# Substitutions in a minibinder against HypC

The target is the bacterial hydrogenase assembly protein HypC.

Target sequence: MCLAVPMTITNIEGRRAVAEARGVVTSVDISLMPDVKKGDRVIVHAGFIIEKLDEEAAREIDKVWDQFLEQLEKEESV

Starting design, a helical minibinder of 85 residues: GGGSSASKKRRRRRIYIYLAALHILDLFKEMYRRARRRGDEEEAKKIKKRMVNFVKNFVEKFKKDDDDAELIEHLINKVNKFLNQ

Structure prediction before any mutation:
């Protein structure tokens, strides 16, 4: 569970949705945000969608994670 | 001031950006602890350096205005506390 990783809704079935980010796929409860649609960027916490993000917001957060990955790759090269 | 819908969205976006940075710090702390447990002092030193570099780059790239000052101070204090333990 990672509150800080924006996920993408890839499917919605009833009161649950499938969310995906960075190779992780998980099922989430949409009851707090029932208007989510396929393709929405969201924040997931404790198995629930708690926030919808616009594209720009999601990209800004993704850049923070990219900075982390860059630190791991460039300074750890084997 | 500047009470537009765009301003509120910008503030909510800033919170999640800083939450991501805090989570990454926790990842660095766990990586450090694991390296220490296995006796890999060279990797532990590298992890501390990566954490410092990450924080410096994050602050430089994402600090936009005075509204960030409290969040950045909080982040820096957490890093300093960890490094001085």

The binder's first helix makes most of the interface. At one end, its R12 and R13 form salt bridges with the target's E51 and D54, while its Y16 rests on target I43, E51 and L53. Further along, binder A20, I24, L27, F28 and M31 cover a hydrophobic helical face made of target V64, W65, F68 and L72. The second helix adds F54, F58 and F62 around target V64, and R50 near the target's tail.

All structures and changes in binding described here are computed, and none has been confirmed by measurement.

## Trial 1: H to Q at position 23

Scoring H to Q at position 23 suggests better binding to the target. In the first helix, H23 lies against target C2 and W65. Q23 keeps W65, touches L3 and A4, and hydrogen bonds to the backbone of C2 and A4. Its flexible amide can both donate and accept hydrogen bonds, which probably suits the exposed backbone of this loop. The variant becomes the running best.

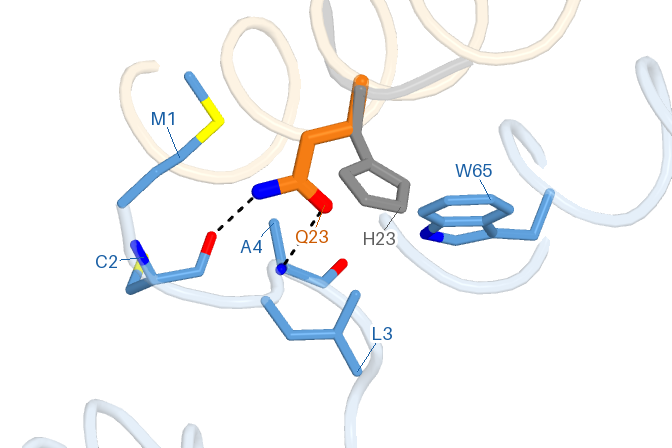
H to Q at position 23 beside target C2, L3, A4 and W65, with the old side chain gray, the new one orange and the target's residues blue. In every panel, a dashed line is a polar contact in that particular model; the text counts only contacts that most of the models share.

## Trial 2: M to F at position 31

The binder is changed by M to F at position 31, and weaker binding is predicted. M31, late in the first helix, touches target L72, whereas F31 reaches both L72 and F68. Binder F54 and F62 also gain contacts, so the contacts do not explain the setback. A rigid ring may simply fit less comfortably than pliable methionine. M31 stays.

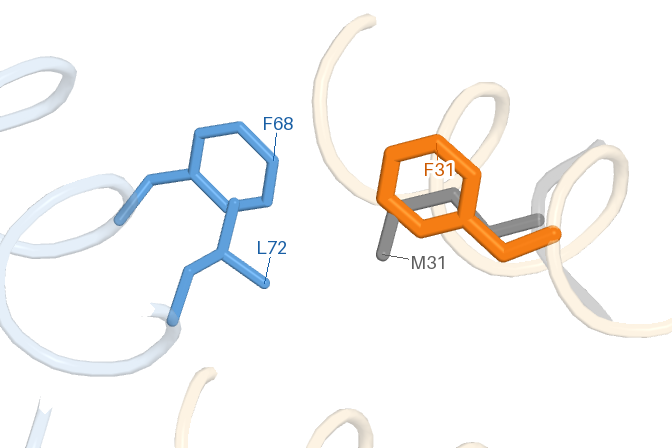
M to F at position 31, with target F68 and L72.

## Trial 3: R to A at position 50 and N to Y at position 53

With R to A at position 50 and N to Y at position 53, predicted binding weakens sharply. In the running best, R50 of the second helix hydrogen bonds to the backbone of target Q71, and N53 only grazes that residue. The variant cannot be placed reliably on the target. Alanine cannot make arginine's side-chain bond, and tyrosine adds bulk, so either could be responsible. Both are dropped.

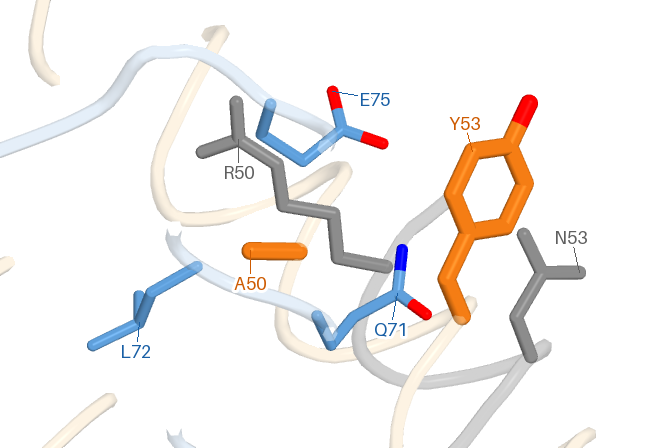
R to A at position 50 and N to Y at position 53, near target Q71, L72 and E75.

## Trial 4: Y to V at position 16 and A to P at position 20

Scoring Y to V at position 16 with A to P at position 20 suggests much poorer binding. Y16 spans target I43, E51 and I61, and A20 sits against V64 and W65. No dependable binding arrangement emerges for the variant. Valine lacks the ring's reach, and proline tends to disrupt a helix, but their effects cannot be separated. Neither is kept.

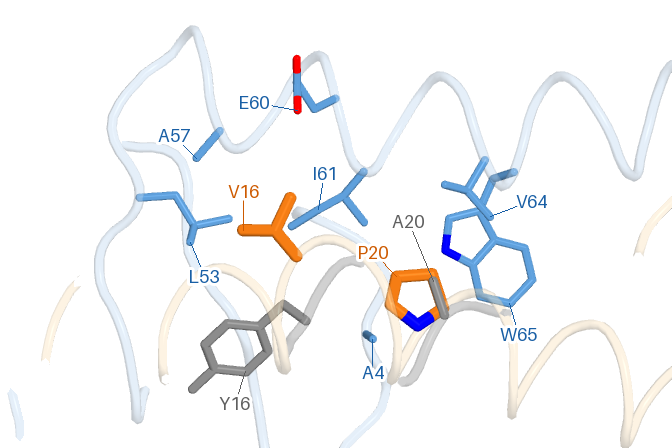
Y to V at position 16 and A to P at position 20, overlaid on the earlier pose near target L53, I61, V64 and W65.

## Trial 5: R to K at position 13 and D to Y at position 68

The binder is changed by R to K at position 13 and D to Y at position 68, and the prediction is enhanced binding. In the running best, R13 touches target A57. K13 keeps the positive charge and also reaches target E60, which gains a salt bridge from binder K61, though binder A20 loses touch with V64. Position 68, in the third helix, has no lasting target contact before or after. Better pairing with acidic E60 may help, but neither substitution is tested alone. Both enter the running best.

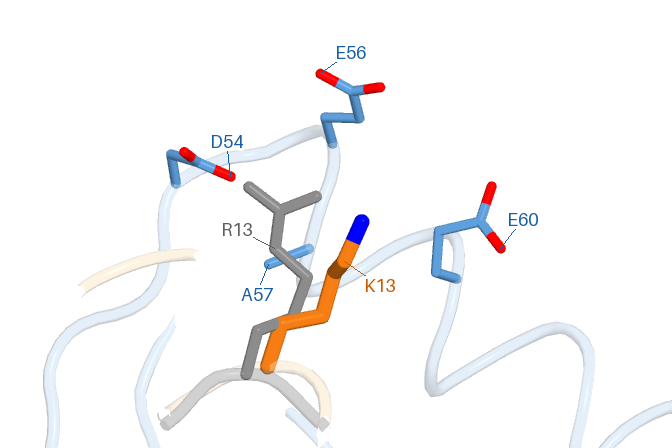
R to K at position 13, with target E56, A57 and E60.

## Trial 6: F to L at position 28 and F to I at position 58

With F to L at position 28 and F to I at position 58, modelled binding falls steeply. Binder F28 meets target F68 from the first helix, and F58 meets V64 from the second. The variant has no trustworthy docked position. The replacements remain hydrophobic but are smaller, so one or both may leave gaps at the interface or between the binder's helices. The phenylalanines stay.

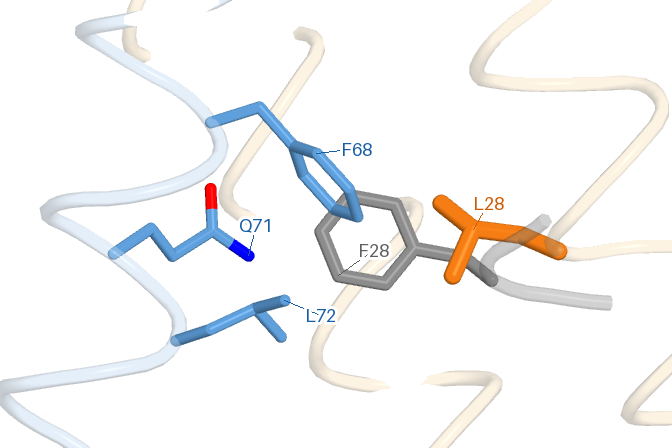
F to L at position 28, with target F68, Q71 and L72.

## Trial 7: N to T at position 53

Scoring N to T at position 53 suggests poorer binding. T53 presses on target Q71, which N53 hardly reaches, but binder R50 loses its hold on Q71 and touches E75 instead. The salt bridge to target E60 also passes from binder K61 to K13. Branched threonine may gain its contact at the expense of a more useful backbone hydrogen bond. N53 stays.

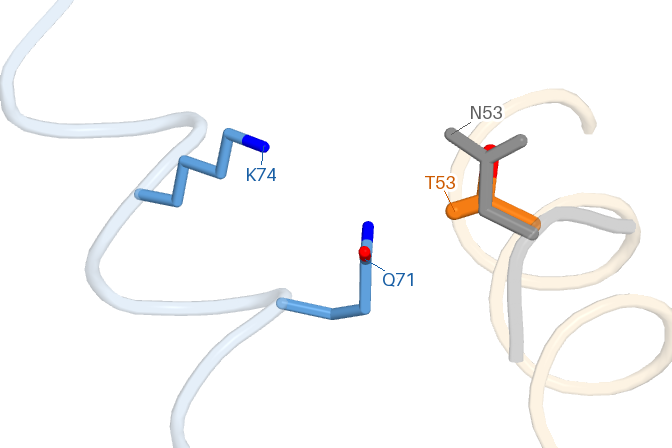
N to T at position 53, with target Q71 and K74.

## Trial 8: Y to K at position 16

The binder is changed by Y to K at position 16, and severe impairment of binding is predicted. Y16 covers target I43, E51 and I61, whereas the variant finds no convincing placement. Lysine could in principle pair with E51, but it offers no broad surface to the isoleucines. This patch probably needs a large ring, which also fits the valine result in trial 4. Y16 is retained.

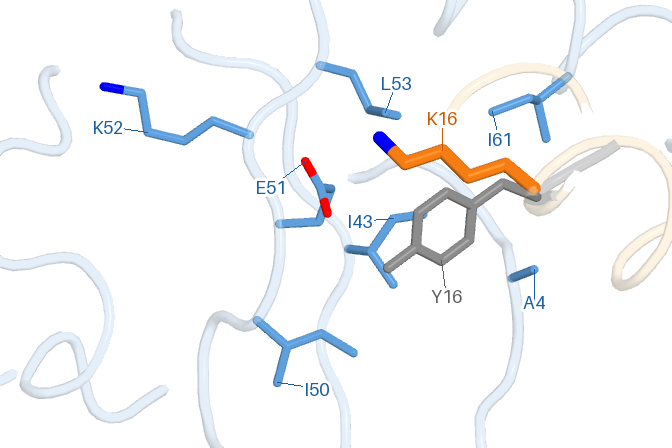
Y to K at position 16, overlaid on the earlier pose near target I43, E51, L53 and I61.

## Trial 9: N to T at position 57

With N to T at position 57, expected binding drops greatly. N57, in the second helix, only brushes target Q67 and Q71, yet the variant's position on the target becomes uncertain. Such light contacts do not explain so large an effect, though branching close to the backbone might disturb the helix. The substitution is discarded.

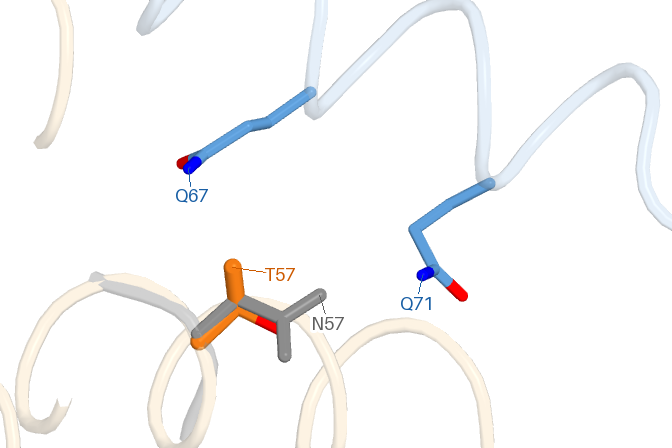
N to T at position 57, overlaid on the earlier pose near target Q67 and Q71.

## Trial 10: Q to V at position 23 and I to Y at position 24

Scoring Q to V at position 23 with I to Y at position 24 suggests far poorer binding. Q23 bonds to the backbone of target C2 and A4, while I24 nestles against V64, W65 and F68. The variant yields no reliable complex. Valine cannot supply those bonds, and tyrosine may crowd the hydrophobic face, so either or both may be at fault. Neither goes forward.

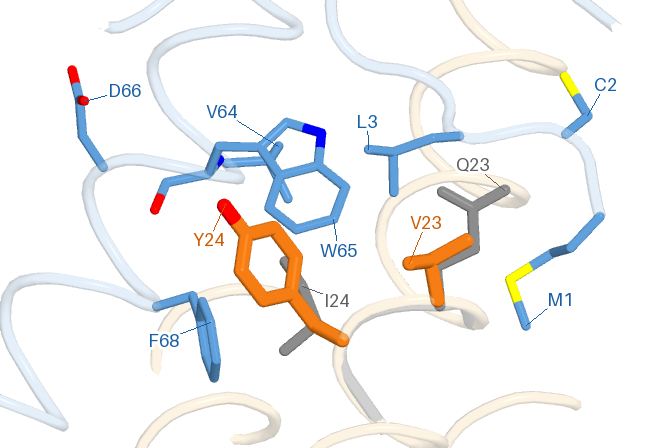
Q to V at position 23 and I to Y at position 24, overlaid on the earlier pose near target C2, V64, W65 and F68.

## Trial 11: L to Y at position 27

The binder is changed by L to Y at position 27, and a large loss of binding is predicted. L27 lies on target W65 and F68, while Y27 shifts to F68 and L72. Binder M31 loses L72, R50 loses its bond to Q71, and Q23 trades its bond to A4 for one to L3. The larger ring seems to unsettle its neighbours, despite a few added contacts. L27 stays.

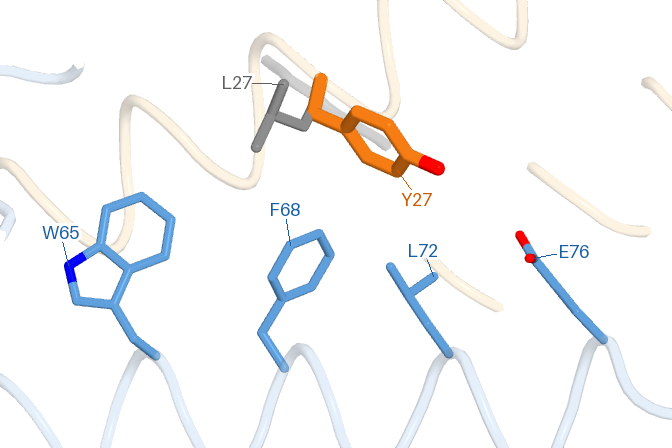
L to Y at position 27, with target W65, F68 and L72.

## Trial 12: K to I at position 9 and Q to E at position 23

With K to I at position 9 and Q to E at position 23, computed binding weakens drastically. Binder K9 only skims target D54, whereas Q23 bonds to the target's opening loop. The variant cannot be docked with confidence. Glutamate has glutamine's shape but, when charged, cannot donate a hydrogen bond. That is a plausible cause, although losing the lysine near D54 may contribute. Both are dropped.

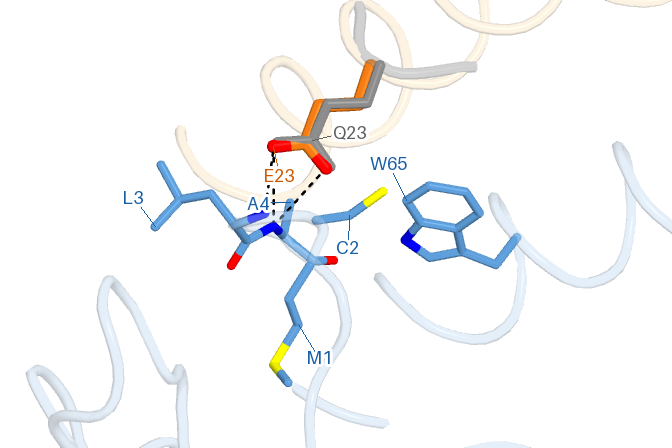
Q to E at position 23, with target C2, L3, A4 and W65.

## Trial 13: I to A at position 24 and E to Q at position 73

Scoring I to A at position 24 with E to Q at position 73 suggests poorer binding. A24 keeps target W65 and F68 but no longer reaches V64. Binder F62 also loses V64, while A20 regains it and F54 and N57 bond to target Q67. Position 73, in the third helix, makes no stable target contact in either form. Thinner hydrophobic packing is a likely cause, though not an isolated one. The running best is unchanged.

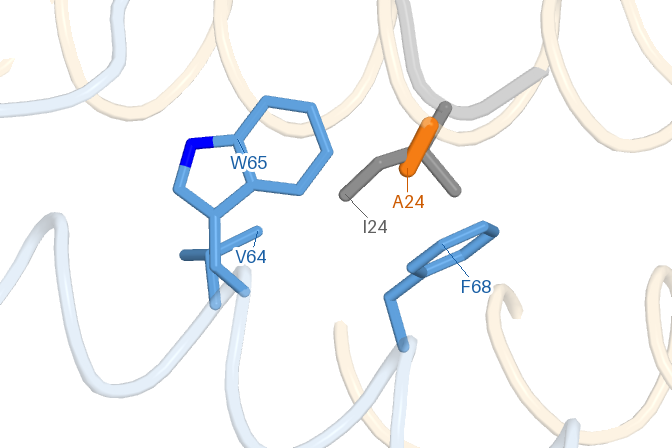
I to A at position 24, with target V64, W65 and F68.

## Trial 14: L to I at position 27

The binder is changed by L to I at position 27, and impaired binding is predicted. Both residues touch target W65 and F68, and the only contact lost is the distant salt bridge from binder K61 to target E60. The contacts explain little here, but together with trial 11 the result suggests that leucine's particular shape matters. L27 remains.

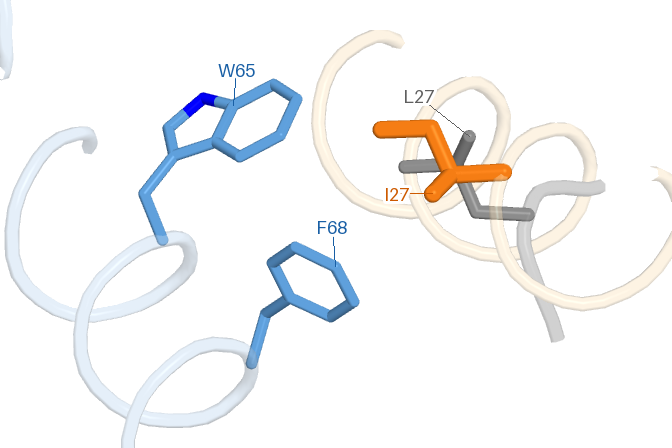
L to I at position 27, with target W65 and F68.

## Trial 15: Q to M at position 23 and R to E at position 50

With Q to M at position 23 and R to E at position 50, predicted binding declines sharply. Q23 bonds to the backbone of target C2 and A4, and R50 to that of Q71 and K74. No credible bound arrangement appears for the variant. Both replacements remove hydrogen-bond donors, and glutamate brings negative charge toward the target's acidic tail. Their shares are unknown, and neither is kept.

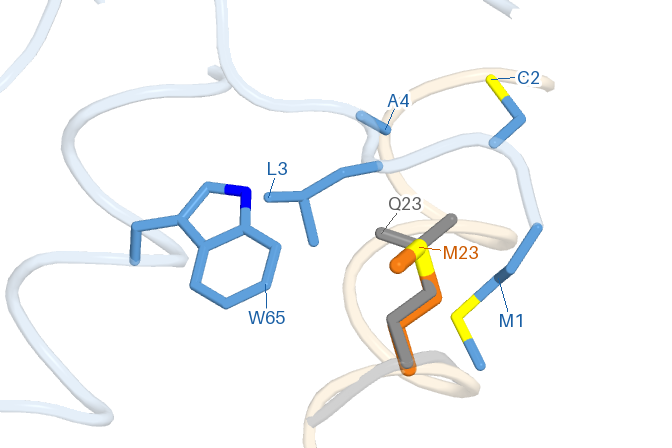
Q to M at position 23, overlaid on the earlier pose near target C2, A4 and W65.

## Trial 16: I to R at position 15 and R to K at position 50

Scoring I to R at position 15 with R to K at position 50 suggests better binding. K50 preserves the bonds to the backbone of target Q71 and K74 and also touches E76. Position 15, in the first helix, has no persistent target contact either way. Binder R12 and Y16 gain target L53, and K49 gains E76. Lysine may fit the acidic tail better, or the added positive charge may help, but the credit cannot be assigned. Both are carried forward.

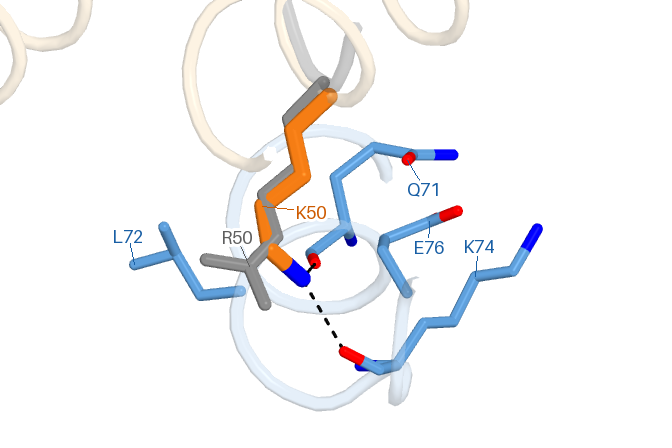
R to K at position 50, with target Q71, K74 and E76.

## The final design

The overall best comes from trial 16 and is predicted to bind far better than the start, with a confidently modelled interface. It carries R to K at position 13, I to R at position 15, H to Q at position 23, R to K at position 50 and D to Y at position 68.

Final sequence: GGGSSASKKRRRKRRYIYLAALQILDLFKEMYRRARRRGDEEEAKKIKKKMVNFVKNFVEKFKKDDDYAELIEHLINKVNKFLNQ

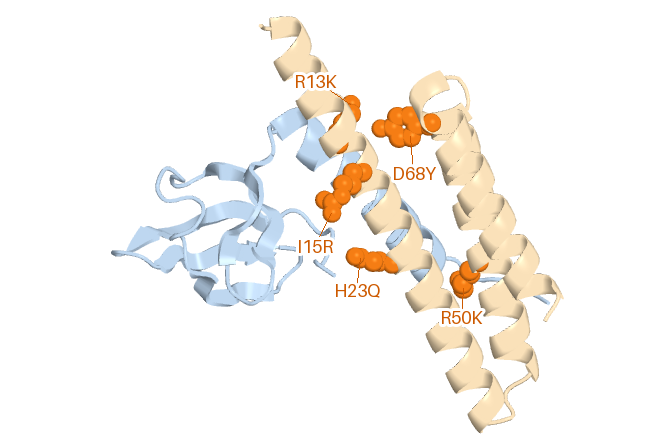
The whole final complex, with the target pale blue, the binder pale orange and the side chains that differ from the start as orange spheres.

## What HypC wants from a binder

The predictions favor close hydrophobic packing on target V64, W65, F68 and L72, supplied by binder A20, I24, L27, F28, M31, F54, F58 and F62. They also favor an aromatic ring at binder position 16, over target I43, L53 and I61.

Around that core, they favor glutamine at binder position 23, bonding to the target's opening loop, and a positive hydrogen-bond donor at position 50, reaching the backbone of target Q71 and K74. Binder R12, K13, K49 and K61 complement target E51, E56, E76 and E60, respectively.

The predictions argue against larger rings at binder positions 27 and 31, isoleucine at 27, lysine at 16, and threonine in place of asparagine at 53 or 57. On the weaker evidence of paired substitutions, they also discourage proline at 20, resizing I24, shrinking F28 or F58, and removing the donors at 23 and 50.